# Side-chain changes in a minibinder against ATP synthase subunit delta

The site on ATP synthase subunit delta from an Alphaproteobacteria bacterium poses a mixed chemical problem. Its helices and strands present aliphatic side chains interspersed with charged and polar ones, so a binder must cover nonpolar surface while accommodating groups that prefer water or a polar partner. All structures and binding effects described here, however plausible, are computed and have not been measured.

Target sequence: MSESSGLTNRYAKALYELAAEKKIVSKIVKDFQEIKTLLENNDMFMNMIKNPAISKADKLSSISAVLKKMKVDKLTIKFCGTLAANGRLNYIKQIQDVFLSLVSKTNGEVQAEVTSSSKLDKDQQKQVETAVSEATGVKKISLSLKVDETLIAGLIVKIGSKMIDSSIKTKLNRLEIAMRGTN

Starting binder sequence: SEEEKIIKEARRLHELLEKSNLRLFVKFAFILDKVMEKLEEGEDPEEVFEEFVKSFRKLKRKFEKEIEKKN

The predicted pose of the binder on its target:
Amino acid sequence: MSESSGLTNRYAKALYELAAEKKIVSKIVKDFQEIKTLLENNDMFMNMIKNPAISKADKLSSISAVLKKMKVDKLTIKFCGTLAANGRLNYIKQIQDVFLSLVSKTNGEVQAEVTSSSKLDKDQQKQVETAVSEATGVKKISLSLKVDETLIAGLIVKIGSKMIDSSIKTKLNRLEIAMRGTN
Amino acid sequence: SEEEKIIKEARRLHELLEKSNLRLFVKFAFILDKVMEKLEEGEDPEEVFEEFVKSFRKLKRKFEKEIEKKN
């Protein structure tokens, strides 16, 4: 395990343990989703985090001010401030990824990647989420959505290494053939 | 035969769900994925079919209830 990988694991575990103790894991997840969106849509914010010429103190001040305006939880603010003070703010994205993985493993959350031929609207996304929840028996579903226009029809749902496609007609034909073979 | 009637009914439900109910359409895909896995692992086709019928009837009842709720 590389030094940075061990570092990100330790920070993510500490955050998870504190969030779980306070029973606010879901809030911290939402906070980090908002931070991820900011990182993706704001070059100045990303540059502030990655620029080694910016002092730890300036990074701390900047991240604290931004997060306070976003009305994220105080634990989120303190955690990111600690990263800045320790010169580790540049690992925030990797730490978030490990943190979300821990949440999935410990809360019985199912991670599902859904590929469709066209973009799913919010109602369709909710319908797929509900279907996955009902099929797996797990209440918490995390959907990752992809569009692949080369997909002729239907959906592909990936959970771990398992891939479930919507080739219902073909599968019914195979089941019918299998039943005829028993006679 | 009874098996042929059930398969024909399942094909009809597939067509209805594909057009009108994405949630139940996806659930149907999960049911059949499990069925295919069991057949590929060499489980008895008659036992696999009986399990399919149970899952299919639950799916069909759920669809019928959703139609009644809208009426």
């Amino acid at each position: 395990m590389s030094e940075s990988s061990g570092l990100t694991n330790r920070y993510a575990k500490a955050l998870y343990e504190l969030a779980a103790e306070k029973k606010i894991v879901s809030k911290i997840v939402k906070d980090f989703q908002e931070i991820k969106t900011l990182l993706e849509n704001n070059d100045m914010f990303m540059n502030m985090i990655k620029n080694p010429a910016i002092s730890k103190a300036d990074k701390l001040s900047s991240i604290s001010a931004v997060l306070k305006k976003m009305k994220v939880d105080k634990l989120t603010i303190k955690f990111c401030g600690t990263l800045a003070a320790n010169g580790r703010l540049n690992y925030i994205k990797q730490i978030q990824d490990v943190f979300l993985s821990l949440v999935s493993k410990t809360n019985g959350e199912v991670q599902a990647e859904v590929t469709s031929s066209s973009k799913l609207d919010k109602d369709q996304q909710k319908q797929v989420e509900t279907a996955v929840s009902e099929a797996t028996g797990v209440k918490k579903i995390s959907l990752s959505l992809k569009v692949d226009e080369t997909l002729i029809a239907g959906l592909i749902v990936k959970i771990g290494s398992k891939m479930i496609d919507s080739s219902i007609k073909t599968k019914l034909n195979r089941l019918e053939i299998a039943m005829r073979g028993t006679n | 035969s009874e098996e042929e009637k059930i398969i024909k009914e399942a094909r009809r439900l597939h067509e209805l769900l594909e057009k009108s109910n994405l949630r139940l359409f996806v659930k149907f895909a999960f049911i059949l994925d499990k069925v295919m896995e069991k057949l590929e692992e060499g489980e008895d086709p008659e036992e696999v079919f009986e399990e399919f019928v149970k899952s299919f009837r639950k799916l069909k009842r759920k669809f019928e209830k959703e139609i009644e709720k809208k009426n």

The binder has 71 residues in three helices, and helix 2 supplies most of the interface. Every residue numbered above 100 belongs to the target. Each step makes one change to the incumbent, the best design up to that point.

## Step 1: L32F

Binder Leu32, in helix 2, lies against target Ile168, Lys171 and Leu172. With phenylalanine here, predicted affinity decreases sharply, and the starting design remains the incumbent.

The ring keeps those partners and reaches Leu175, but helix 1 contacts shift. Binder Arg11 gains Leu172 and His14 gains a hydrogen bond to the Ser166 backbone, while Ile7 loses Leu175, Ala10 loses Leu172 and His14 loses Lys169. The larger side chain probably disturbs the seating of the neighboring helix.

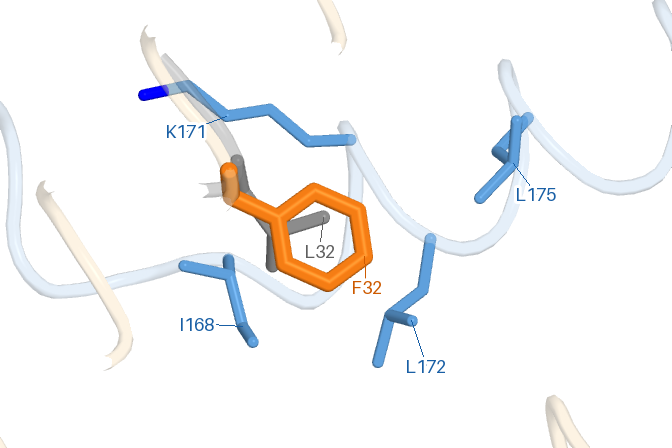
L32F beside target Ile168, Lys171, Leu172 and Leu175, with the old side chain gray, the new one orange and target residues blue. Each close-up shows one of several predicted models, with close polar atoms joined by dashes; only those that persist from model to model count as bonds in the text.

## Step 2: D33H

Binder Asp33, in helix 2, forms a salt bridge with target Lys162 and touches Ile164. Histidine is predicted to strengthen binding, and D33H is carried forward.

His33 retains Ile164 but gives up the salt bridge, and binder Ala29 loosens its contact with Ser166. No new contact explains the gain. An imidazole may suit this strand because it can cover an isoleucine and remain polar without holding a full charge against it.

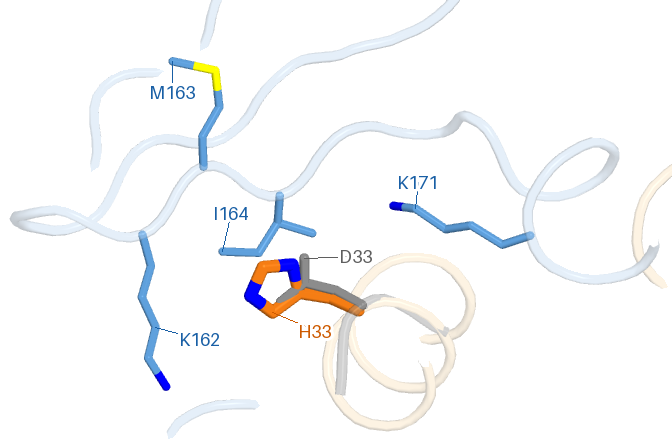
D33H with target Lys162, Met163, Ile164 and Lys171.

## Step 3: H33V

Binder His33, which rests on target Ile164, becomes valine. The variant is expected to be a much weaker binder, so histidine stays.

Val33 still touches Ile164. Elsewhere, binder Ala29 meets Ile168, and Met36 gains Leu175 as Leu39 loses it. These small shifts hardly explain so large a loss. Valine's low helix propensity may contribute, as may its lack of the polar atoms that both aspartate and histidine offer.

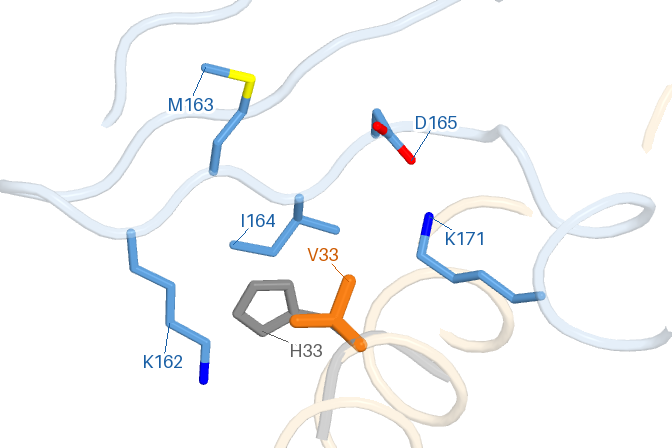
H33V near target Lys162, Met163, Ile164, Asp165 and Lys171.

## Step 4: E37L

In the incumbent, binder Glu37 of helix 2 only grazes target Lys162. Replacing it with leucine is predicted to be harmful, and the change is discarded.

Leu37 finds no lasting partner on the target. Even a loosely held carboxylate can attract a nearby lysine, and leucine presumably forfeits that attraction without burying anything in return.

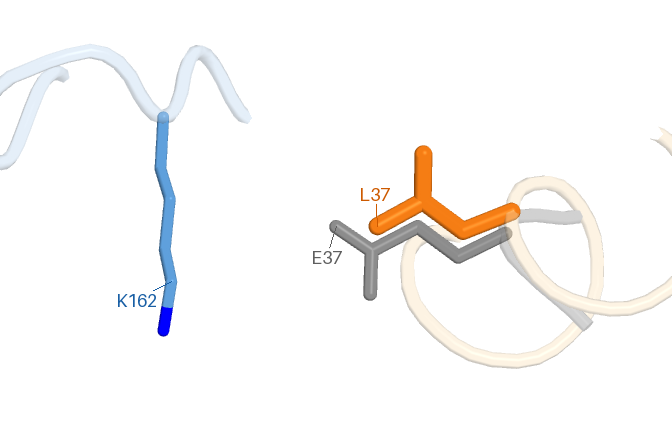
E37L and target Lys162.

## Step 5: E37K

The same binder glutamate, at the fringe of target Lys162, is changed to lysine. Predicted binding is weaker, and Glu37 is retained.

Lys37 makes no persistent target contact. Binder Met36 picks up Leu175, while Leu39 loses it and Pro45 loses Ala178. Repulsion from Lys162 is possible, but since neutral leucine also fares worse, loss of the negative charge is the simpler shared explanation.

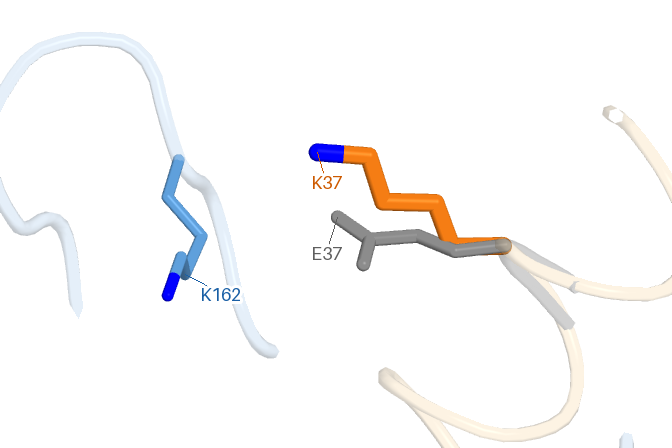
E37K and target Lys162.

## Step 6: K27F

Binder Lys27, in helix 2, lies along target Ala131 and Glu134 and forms a salt bridge with the latter. Phenylalanine is predicted to weaken binding, leaving the incumbent unchanged.

Phe27 touches Glu134 and Ala135, but the salt bridge and the Ala131 contact are gone. Lysine probably fits this helix face better because its methylene chain covers the alanine while its amine pairs with the acid.

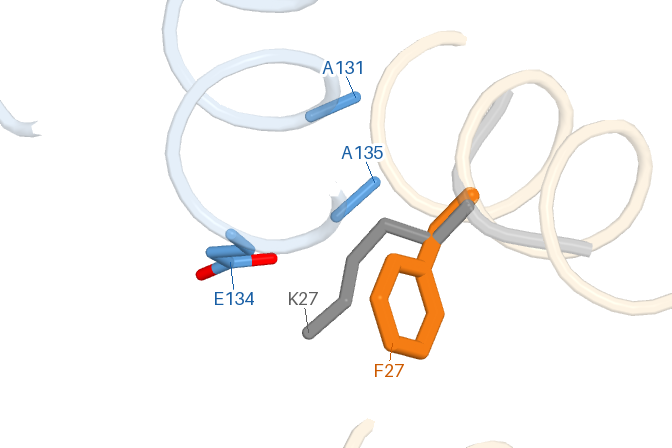
K27F against target Ala131, Glu134 and Ala135.

## Step 7: F49S

Binder Phe49, in helix 3, covers target Leu175 and Met179. Predicted affinity decreases with serine, which is not adopted.

Ser49 reaches only Met179. Binder Glu3 and Ile7 now touch Met179 and Phe28 touches Leu172, but Leu39 loses Leu175, and Pro45 loses Ala178 and Thr182. A small polar side chain probably leaves this hydrophobic patch underfilled.

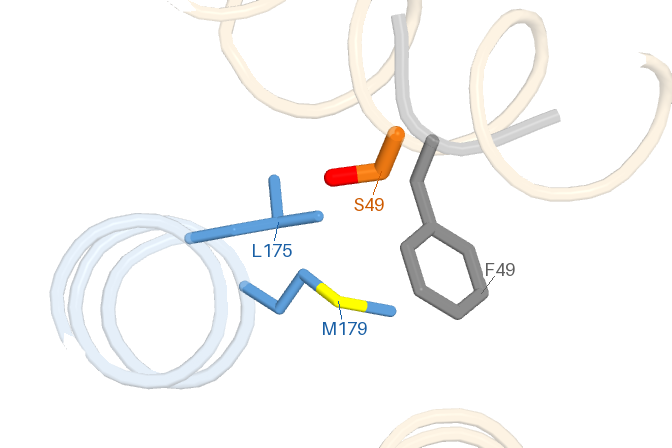
F49S with target Leu175 and Met179.

## Step 8: F25N

Binder Phe25, early in helix 2, sits against Ser166 in a target loop and Ile168 in the following helix. The asparagine variant is expected to be a weaker binder and is set aside.

Asn25 merely brushes Ile168, while binder His14 loses Lys169 and Leu39 loses Leu175. The short amide apparently cannot replace the broad nonpolar cover of the ring.

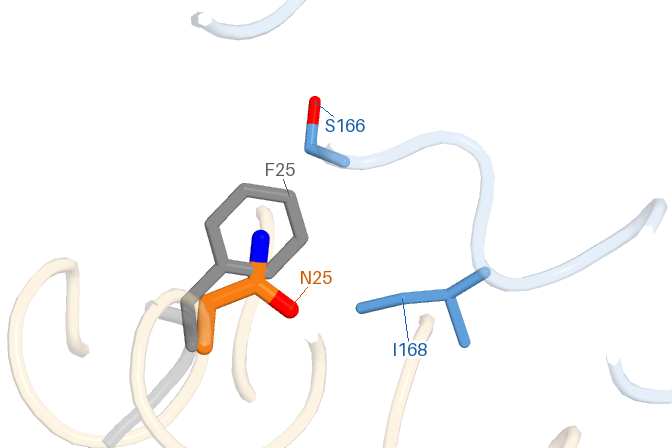
F25N beside target Ser166 and Ile168.

## Step 9: A29M

Binder Ala29, in the middle of helix 2, makes only glancing contact with target Ile164, Asp165, Ser166 and Ile168. With methionine, predicted affinity increases, and the design bearing D33H + A29M becomes the incumbent.

Met29 packs against all of these residues and extends to Leu155 on a target strand. Its flexible, unbranched, nonpolar chain seems to fill a space that alanine leaves open.

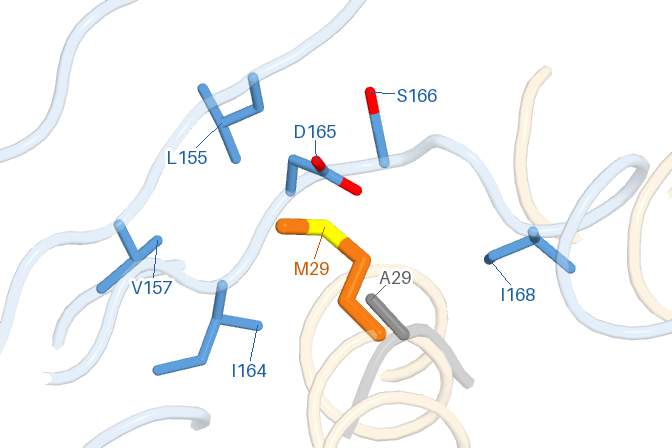
A29M among target Leu155, Val157, Ile164, Asp165, Ser166 and Ile168.

## Step 10: F49M

Binder Phe49, lying over target Leu175 and Met179, is changed to methionine. This is predicted to be harmless but brings no clear gain, so phenylalanine stays.

Met49 preserves both contacts. Taken with the serine result, this suggests that the position needs hydrophobic bulk, whether aromatic or not.

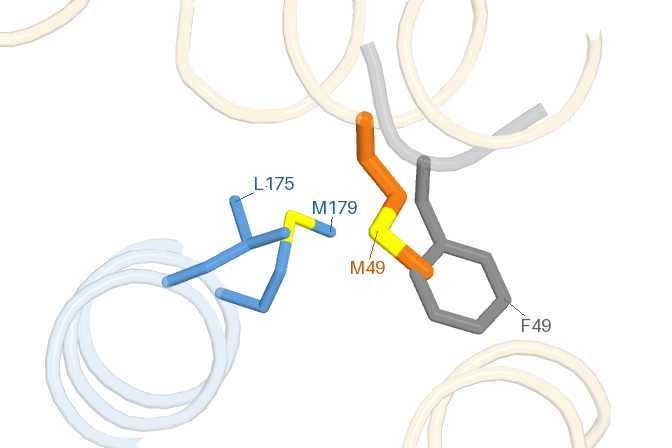
F49M with target Leu175 and Met179.

## Step 11: F28L

Binder Phe28, in helix 2, touches target Ile168. Leucine leaves predicted binding about the same, and the incumbent is kept.

Leu28 also reaches Ile168, although binder His14 loses Lys169. A smaller aliphatic group appears sufficient for this contact.

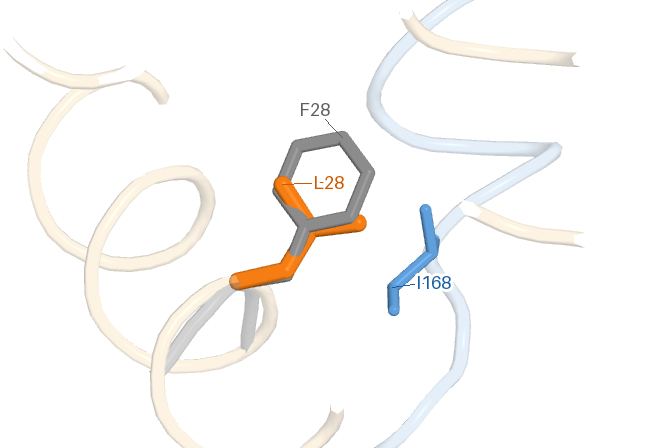
F28L next to target Ile168.

## Step 12: M29D

Binder Met29, nestled among target Leu155, Ile164, Asp165, Ser166 and Ile168, becomes aspartate. The change is predicted to be very harmful and is dropped.

The variant yields no reliable binding geometry, so its contacts cannot be assigned. A plausible cause is the cost of stripping water from a carboxylate in a largely nonpolar recess, close to the like charge of Asp165.

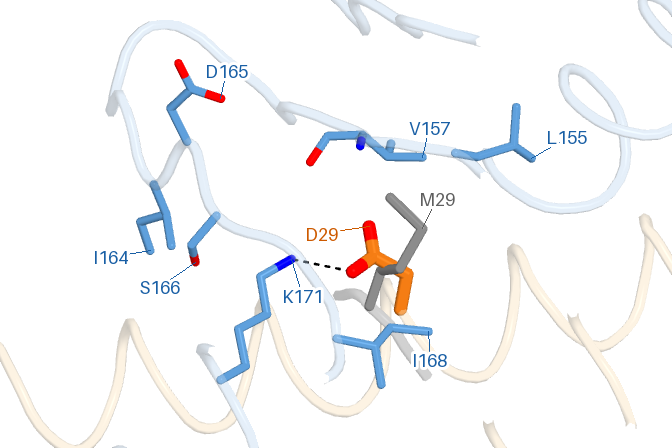
M29D with target Leu155, Val157, Ile164, Asp165, Ser166, Ile168 and Lys171.

## Step 13: F28Y

Tyrosine adds a hydroxyl to binder Phe28, the ring that meets target Ile168. Predicted affinity is essentially unchanged, and Phe28 remains.

Tyr28 holds the Ile168 contact, while binder Ile7 loses Leu175. The similar results for phenylalanine, leucine and tyrosine suggest some freedom of shape here, provided a nonpolar surface faces the isoleucine.

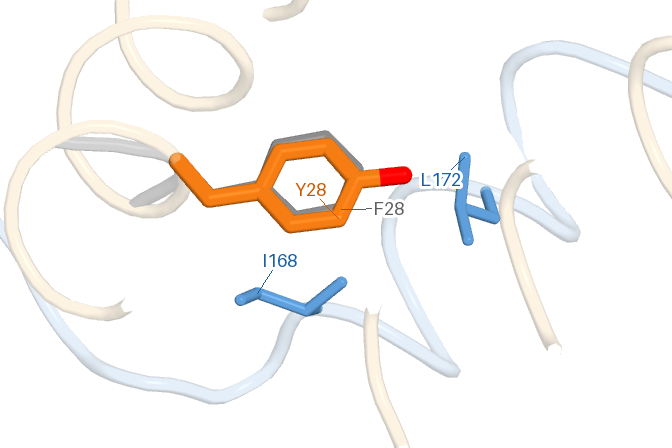
F28Y near target Ile168 and Leu172.

## Step 14: L22N

Binder Leu22, at the start of helix 2, packs against target Gln124, Gln127 and Val128 and makes a backbone hydrogen bond to Gln127. Predicted binding is far weaker with asparagine, so leucine is retained.

Asn22 keeps the hydrogen bond and the packing with Gln127 but loses Gln124 and Val128. Despite the surrounding glutamines, the value of this position probably lies in nonpolar packing, particularly on the valine.

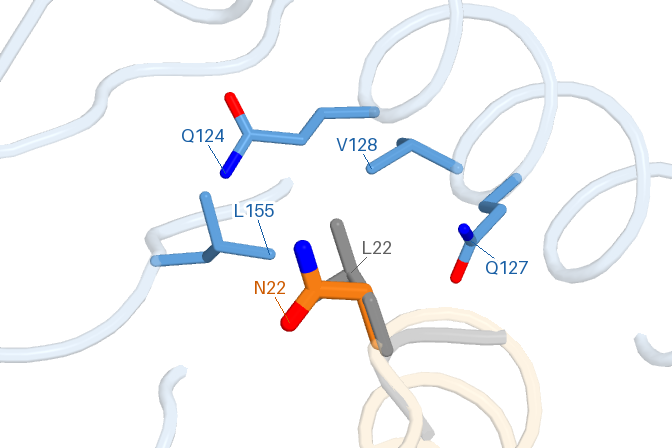
L22N with target Gln124, Gln127, Val128 and Leu155.

## Step 15: M29Y

Tyrosine replaces binder Met29, which occupies the space bounded by target Leu155, Ile164, Asp165, Ser166 and Ile168. This is predicted to weaken binding greatly, and methionine stays.

The modelled placement is too uncertain to interpret. The rigid ring may simply not fit. Across the variants at this position, alanine appears too small, aspartate too polar and tyrosine too bulky.

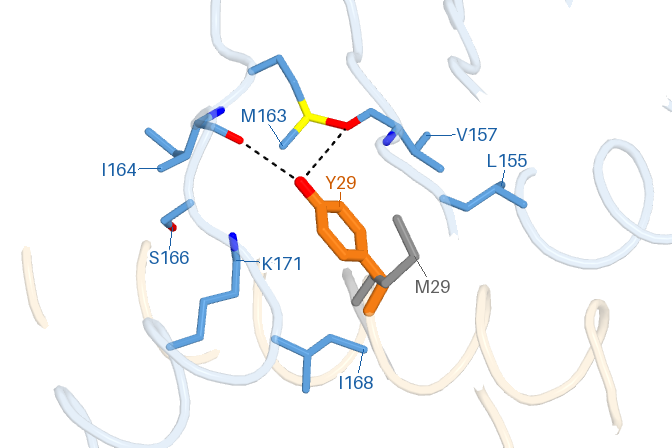
M29Y with target Leu155, Val157, Met163, Ile164, Ser166, Ile168 and Lys171.

## The resulting design

The best design overall carries D33H + A29M. It is expected to be a much stronger binder than the starting design, and its interface is modelled with confidence.

Final binder sequence: SEEEKIIKEARRLHELLEKSNLRLFVKFMFILHKVMEKLEEGEDPEEVFEEFVKSFRKLKRKFEKEIEKKN

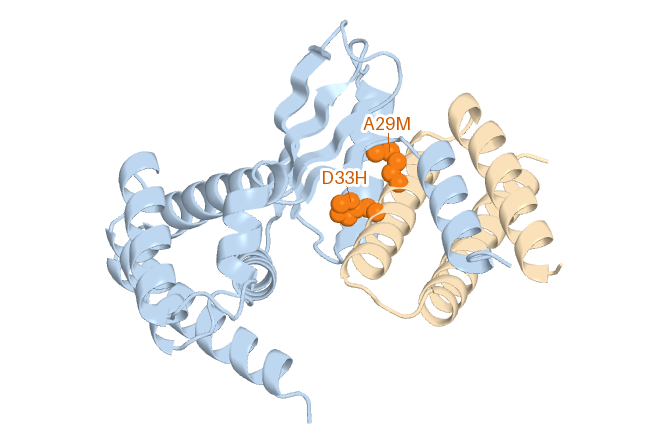
The final complex, with the target pale blue, the binder pale orange and the side chains changed from the start (Met29 and His33) as orange spheres.

## What this target wants from a binder

The predictions favor well-fitted nonpolar side chains along binder helix 2: leucine at 22 against target Val128, phenylalanine at 25 against Ile168, methionine at 29 reaching Leu155, and leucine at 32 against Ile168 and Leu172. Position 28 accepts phenylalanine, leucine or tyrosine, and position 49 in helix 3 accepts phenylalanine or methionine. Binder Phe30, on the target strands, and Phe52, on Leu172 and Leu175, also contribute extensive packing but were not varied.

Among polar positions, the predictions favor histidine at 33 over Ile164, lysine at 27 facing Glu134, and glutamate at 37, which forms a salt bridge with Lys162 in the final model. They disfavor small polar residues at 22, 25, 29 and 49, aromatic rings at 27, 29 and 32, valine at 33, and removal of the acid at 37.